# Mutating a minibinder against a bacterial HEPN domain-containing protein

Target, a bacterial HEPN domain-containing protein: MNRHIDWLRQAENDLLWAEHSLNGKFYAQTCFIAQQASEKALKAYCFHKGFDTVRTHSLFQIVKSLDENGDLEKNCRELDLYYISARYPDAFPSGAPFEILTEEQAQRALNSAQEIFSAIGKRLQNDNENS

Starting minibinder, 65 residues: MSEAEREFYRLMQLLIKVAETGDKKDLKKLLKLLKKVQRLFANGNPSEEFKEDLEEIREIVEAFQ

Structure prediction before any mutation:
Amino acid sequence: MNRHIDWLRQAENDLLWAEHSLNGKFYAQTCFIAQQASEKALKAYCFHKGFDTVRTHSLFQIVKSLDENGDLEKNCRELDLYYISARYPDAFPSGAPFEILTEEQAQRALNSAQEIFSAIGKRLQNDNENS
Amino acid sequence: MSEAEREFYRLMQLLIKVAETGDKKDLKKLLKLLKKVQRLFANGNPSEEFKEDLEEIREIVEAFQ
Repeated sequence: MNRHIDWLRQAENDLLWAEHSLNGKFYAQTCFIAQQASEKALKAYCFHKGFDTVRTHSLFQIVKSLDENGDLEKNCRELDLYYISARYPDAFPSGAPFEILTEEQAQRALNSAQEIFSAIGKRLQNDNENS
Repeated sequence: MSEAEREFYRLMQLLIKVAETGDKKDLKKLLKLLKKVQRLFANGNPSEEFKEDLEEIREIVEAFQ
């Protein structure tokens, strides 16, 4: 049983959910689900490569453990920062709401997650074809 | 809004700009602002989650170097 394929299916479902959340104007939820989808995709690739995964939600730490560079690393860094930004206003000390995330920024977070998913899918496909 | 809240808002805006561009000068500004925000909120008894998020930002930003 290819367990990493099951994680990729879950990640794909999460991306659909993130898109629906964006369409519903739930920008923080979009970022949370986008990060969850990307984490599942990256961990599926770790399992495929035979690496022990670092117990973290940081996409950047995961992608660095894979020794990946370029667009994949850039998308992971961006999404991590959007994810952290999305946790506030819930934690703001005054209790006053403020809006950091716009529709455009939530869309960028979703785009980054989609690019991460696509990049991982291509890597897994290439590895299977060459083995 | 308090000074701490204003500086935190500036930090989040700069964080988003860094996420989009990776500009080295903005990274330096972000690290300086992060230290200021940590200091300002230390007097307010911030949650462990808040402190951990600020440290994660530092780790990500320092790794851009």

The site is mostly helical. The target's L81, Y82, I84 and Y88 offer a largely hydrophobic surface, bordered by the charged R77, D80, R87 and R108. The binder meets it with helices 1 and 3.

All structures and binding outcomes here come from computation, not experiment. Each mutant is made from and compared with the incumbent, the best design so far.

## 1. F41T

What does F41T do in binder helix 2?

It leaves predicted binding about the same. Neither phenylalanine nor threonine makes a lasting contact with the target, which probably explains the tie. The starting design remains the incumbent.

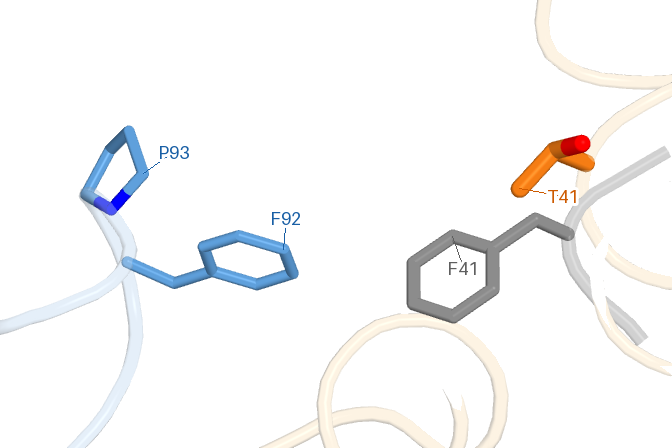
F41T, with the old side chain in gray, the new one in orange, and the target's F92 and P93 in blue. Only one of the repeated predictions is pictured each time, with dashes for its possible hydrogen bonds; a bond that most other predictions lack is treated as absent in the text.

## 2. E5I, I16H, F64E

How do E5I, I16H and F64E fare together?

They come out level in the prediction. Binder position 5 loses its contacts with target F92 and S94. Position 16 trades target I100 and Q105 for Y82 and S85, hydrogen bonding to the serine, while position 64 swaps packing against target R77 for a salt bridge. Gains and losses may cancel.

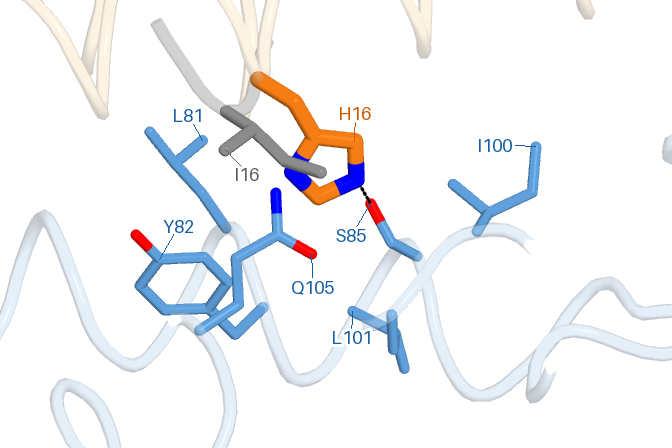
I16H among the target's L81, Y82, S85, I100 and Q105.

## 3. L15Y

What follows when L15Y adds a ring to helix 1?

Predicted binding holds steady. Like leucine, tyrosine rests on target L81, and it also reaches target R77, hydrogen bonding to its backbone. The binder shifts, however, and its F8 leaves target Y88 and F98, perhaps offsetting the new contacts.

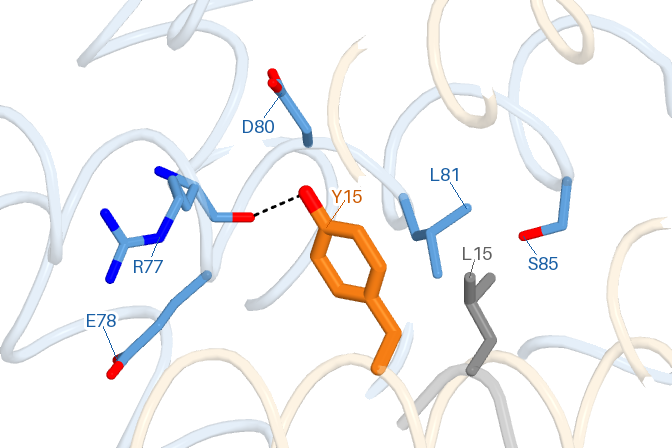
L15Y with the target's R77, E78, D80 and L81.

## 4. E20Q, D53E, E59K

What happens when E20Q, D53E and E59K alter the binder's acidic side chains?

The mutant is predicted to impair binding. In the incumbent, E20 and D53 form salt bridges with target R108 and R87, respectively, and E59 hydrogen bonds to target Q61. The mutant cannot be placed reliably, so disruption of these polar links is only an inference.

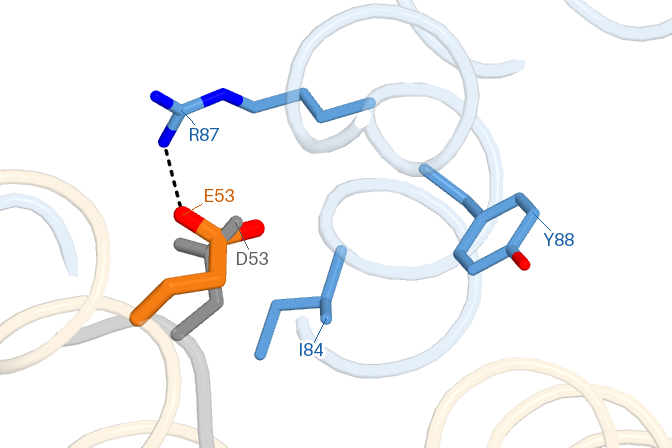
D53E with the target's I84, R87 and Y88.

## 5. I16V, F50R, E56D

Where do I16V, F50R and E56D leave the design?

It comes out behind in the prediction, without a dependable pose. The original I16 touches target I100 and Q105, F50 meets target Y88, and E56 meets target I84. Shorter side chains, or a charge in place of a ring, could loosen this packing.

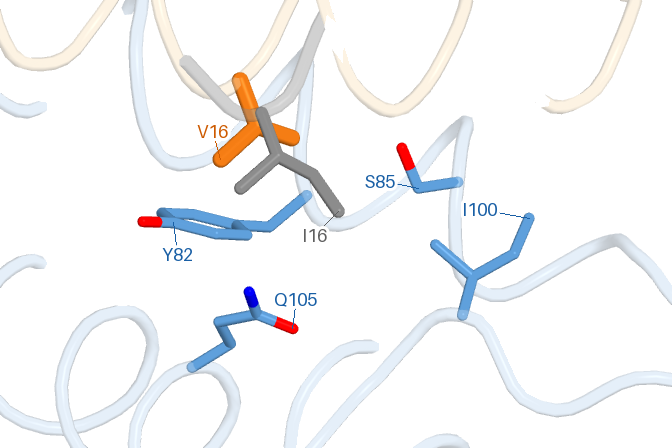
I16V, overlaid on the incumbent's pose, with the target's Y82, S85, I100 and Q105.

## 6. E5V, F8I, F64L

How does the binder respond to the aliphatic mutations E5V, F8I and F64L?

Predicted binding weakens, and the binder's placement becomes uncertain. Beforehand, its F8 lies against target Y88, F92 and F98, its E5 hydrogen bonds to target S94, and its F64 leans on target R77. Lost aromatic packing may contribute, but no mutation can be singled out.

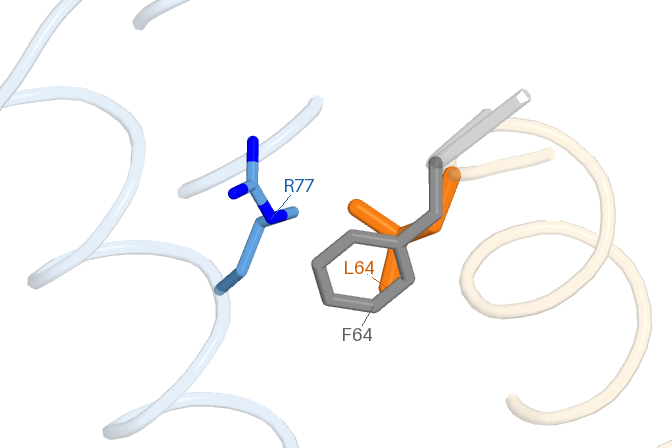
F64L, overlaid on the incumbent's pose, with the target's R77.

## 7. E56Q

What comes of removing a charge from helix 3 with E56Q?

It is predicted to improve binding greatly, and this mutant becomes the incumbent. Glutamine keeps the glutamate's contact with target I84 and adds target S58. On helix 1, binder M12 gains target L81 and I84, while binder I16 moves from target I100 and Q105 to L81.

The target's D80 is nearby, so a plausible explanation is that a neutral amide of similar size relieves repulsion between acids, letting the binder settle onto the hydrophobic surface.

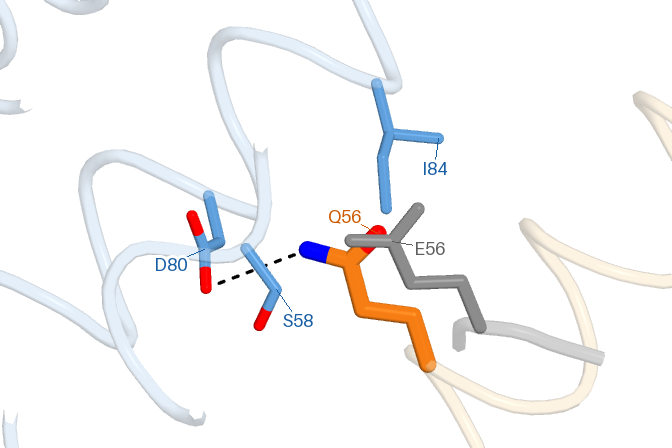
E56Q with the target's S58, D80 and I84.

## 8. E49N, D53P, I57T

What is the effect of E49N, D53P and I57T, all in helix 3?

The mutant falls far behind in the prediction and has no trustworthy pose. It removes the acids that pair with target R87, including the one that hydrogen bonds to target Y88, and puts a polar threonine where isoleucine met target I84. Proline, lacking a backbone amide hydrogen, may also disrupt the helix.

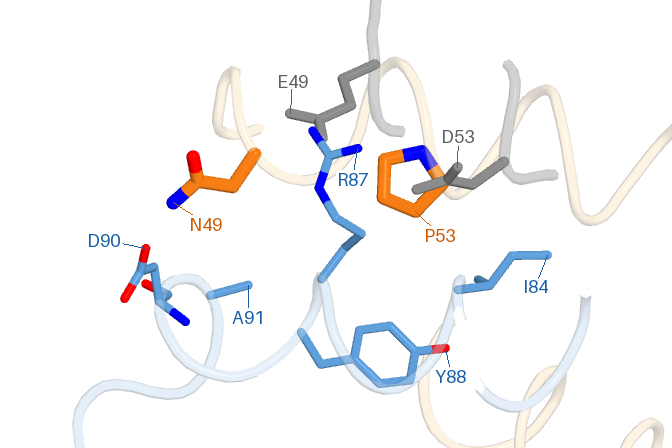
D53P and E49N with the target's I84, R87 and Y88.

## 9. M1N, E20F, E49L

How do M1N, E20F and E49L compare with the incumbent?

They are predicted to impair binding severely. At binder position 20, phenylalanine gives up the salt bridge to target R108 and the hydrogen bond to Y82, instead packing against target L81, Y82, F92 and L101 in a shifted pose. Binder L49 only grazes target R87, and binder N1 loses target S94. The new nonpolar contacts apparently cannot replace the polar ones.

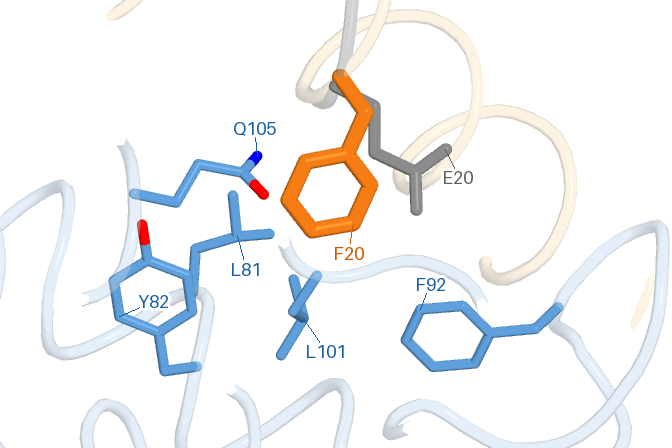
E20F, with the old binder overlaid on the new pose, among the target's L81, Y82, F92 and L101.

## 10. M12L, L15A, F64M

What if M12L, L15A and F64M reshape the binder's nonpolar face?

This mutant comes out ahead in the prediction, and all three mutations carry forward. Binder L12 keeps target I84 and S85 but no longer reaches L81. Binder A15 still touches target L81, and M64 only brushes target R77 and L81. Less bulk may let the helices sit more comfortably, though the contacts offer no clear explanation.

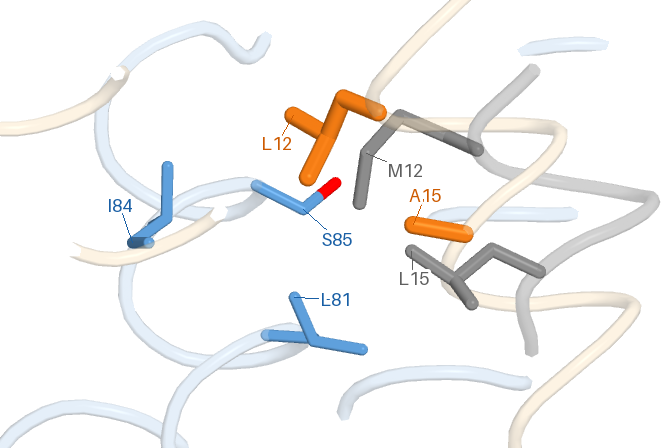
M12L and L15A with the target's L81, I84 and S85.

## 11. L12H, Q56F, I57L

What do L12H, Q56F and I57L do around the target's I84?

Predicted binding drops sharply. Binder H12 adds hydrogen bonds to target Y88 and the backbone of L81, and binder L57 rests on target I84. But F56 loses the hydrogen bond that the incumbent's Q56 makes to target D80, and binder A15 and I16 come away from target L81. Burying a polar histidine may cost more than its hydrogen bonds repay.

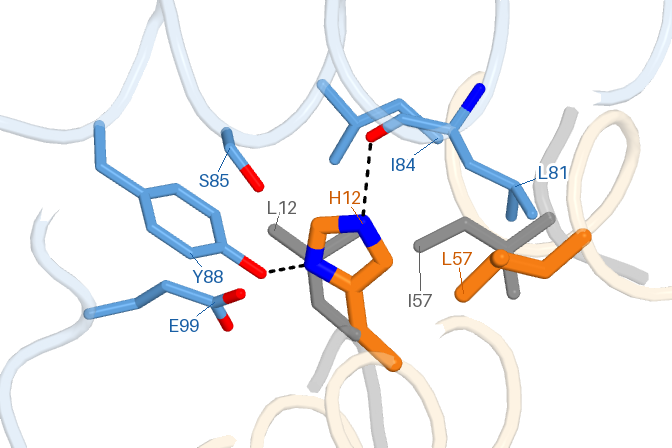
L12H and I57L with the target's L81, I84, S85 and Y88.

## 12. E49R

Does reversing a charge with E49R matter?

It makes little difference to predicted binding, and the incumbent stays. The salt bridge to target R87 gives way to a hydrogen bond with that residue's backbone, leaving like charges close together. This particular salt bridge appears dispensable.

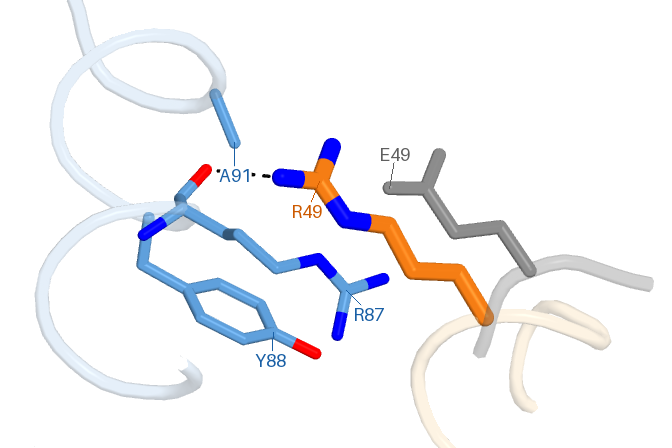
E49R with the target's R87, Y88 and A91.

## 13. Q13W, E49Y, I60L

Where does the combination of Q13W, E49Y and I60L land?

It roughly ties with the incumbent in the prediction. Binder W13 finds no stable partner, and Y49 exchanges the salt bridge to target R87 for packing against target Y88. Binder L60 keeps target R77, D80 and L81 and adds F60, suggesting that either branched side chain fits.

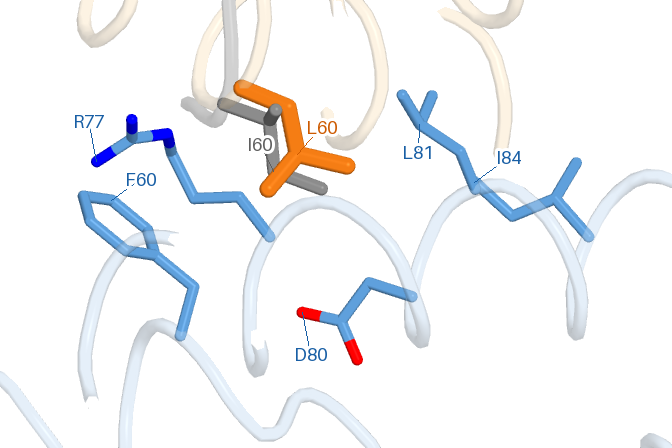
I60L with the target's F60, R77, D80 and L81.

## 14. L31V

What does shortening a helix 2 side chain with L31V do?

Modelled binding is essentially unchanged, and the mutation is not kept. Neither residue contacts the target consistently, and although binder M64 now rests against target R77, no clear advantage follows.

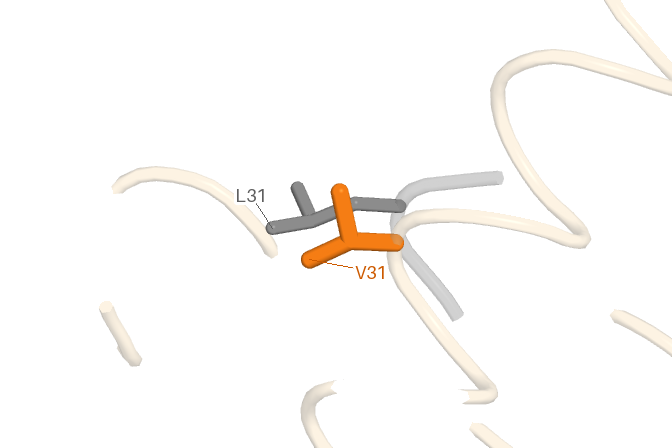
L31V, with no target residue near enough to draw.

## 15. L12E, E20Y, F50V

How does the interface take L12E, E20Y and F50V?

The prediction puts this mutant far behind. Binder E12 brings a charge against the target's nonpolar I84. Binder Y20 touches target R108 but loses the salt bridge and the hydrogen bond to target Y82. The shorter V50 no longer holds target Y88, and binder D53 loses that tyrosine too. Any of these could contribute.

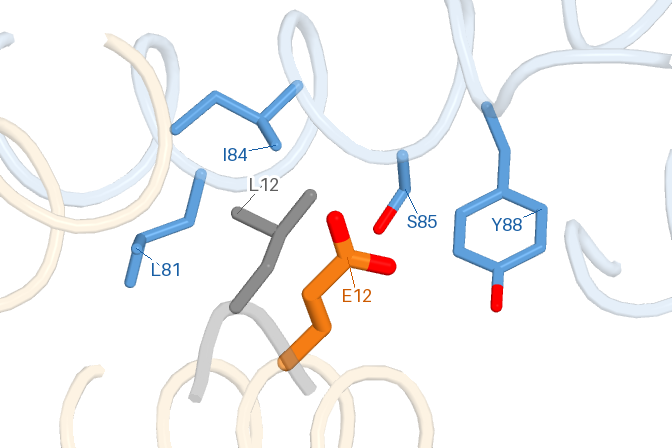
L12E with the target's L81, I84, S85 and Y88.

## 16. L30A, E49R, F50M

What happens when E49R is joined by L30A and F50M?

The set is predicted to improve binding and gives a new incumbent. Methionine preserves the phenylalanine's packing against target Y88, binder R49 lies alongside target R87 despite their like charges, and binder position 30 stays off the interface. Elsewhere, binder Y9 gains target D90, and binder Q13 gains target A91 and F92.

Since E49R alone is neutral, the gain probably involves F50M, L30A or an interplay among the mutations.

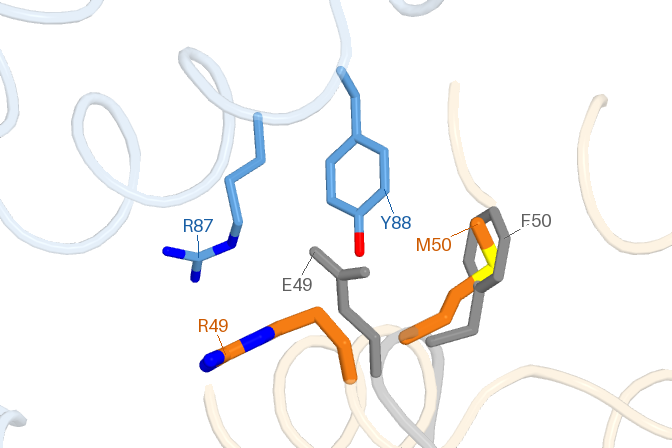
E49R and F50M with the target's R87 and Y88.

## 17. D53Y

What results when D53Y swaps an acid for a ring?

It is predicted to impair binding. Aspartate forms a salt bridge with target R87 and a hydrogen bond with target Y88, whereas tyrosine only packs against target I84 and R87. With no other mutation involved, the result suggests that these polar bonds are worth more than added bulk.

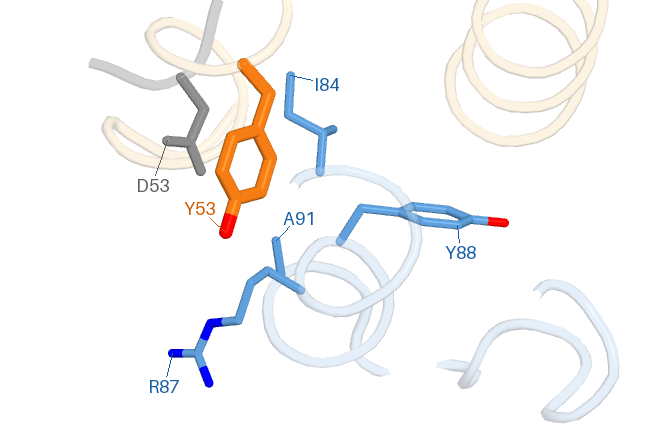
D53Y with the target's I84, R87, Y88 and A91.

## 18. A19R, R49M, I57L

How does a mutant carrying A19R, R49M and I57L fare?

It comes out far behind in the prediction. Where alanine only skims the surface, binder R19 forms a salt bridge with target E78 but also approaches the target's positive R108. Next door, binder E20 loses its hydrogen bond to target Y82. Binder M49 and L57 make only glancing contacts, so crowding or repulsion at position 19 is a plausible cause, though it is not tested alone.

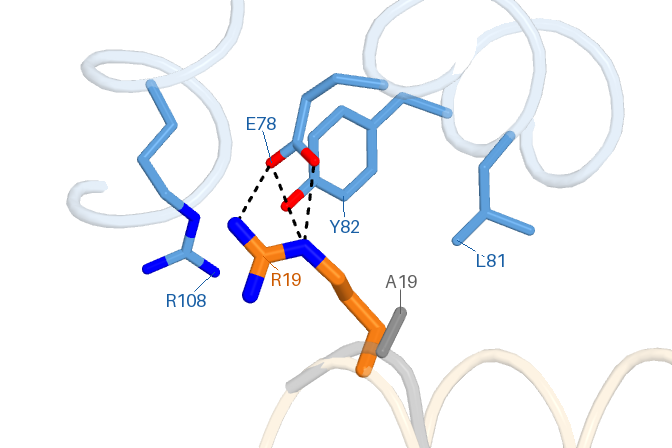
A19R, with the old binder overlaid on the new pose, among the target's E78, L81, Y82 and R108.

## The best design

Mutant 16 is the best overall, far ahead of the start in predicted binding and with a confidently modelled interface. It carries M12L, L15A, L30A, E49R, F50M, E56Q and F64M.

Its sequence: MSEAEREFYRLLQLAIKVAETGDKKDLKKALKLLKKVQRLFANGNPSERMKEDLEQIREIVEAMQ

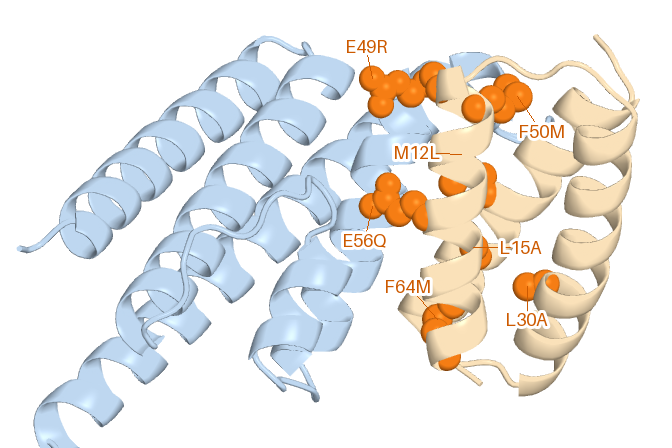
The final complex, with the target in pale blue, the binder in pale orange, and side chains that differ from the start as orange spheres.

## What does this target want from a binder?

The predictions favor a compact nonpolar center. Binder L12, A15, I16 and I60 cover the target surface around L81 and I84, while binder F8, Y9 and M50 bring aromatic or long nonpolar side chains to target Y88.

Around that center, they favor well-matched polar groups. The clearest evidence, from single mutations, supports neutral glutamine at binder position 56, beside target D80, and aspartate at 53, linking target R87 and Y88. Glutamate at binder position 20, paired with target Y82 and R108, also looks valuable, though it is only ever replaced alongside other mutations. Binder position 49 tolerates either charge, and the single mutations in helix 2 change little.

The predictions disfavor an acid at binder position 56 and the loss of aspartate at 53. With less certainty, since the mutations come in groups, they also argue against polar or charged residues at 12, arginine at 19, valine or arginine at 50, and proline within helix 3. A new hydrogen bond or salt bridge does not by itself mean better predicted binding, especially when neighboring contacts are lost.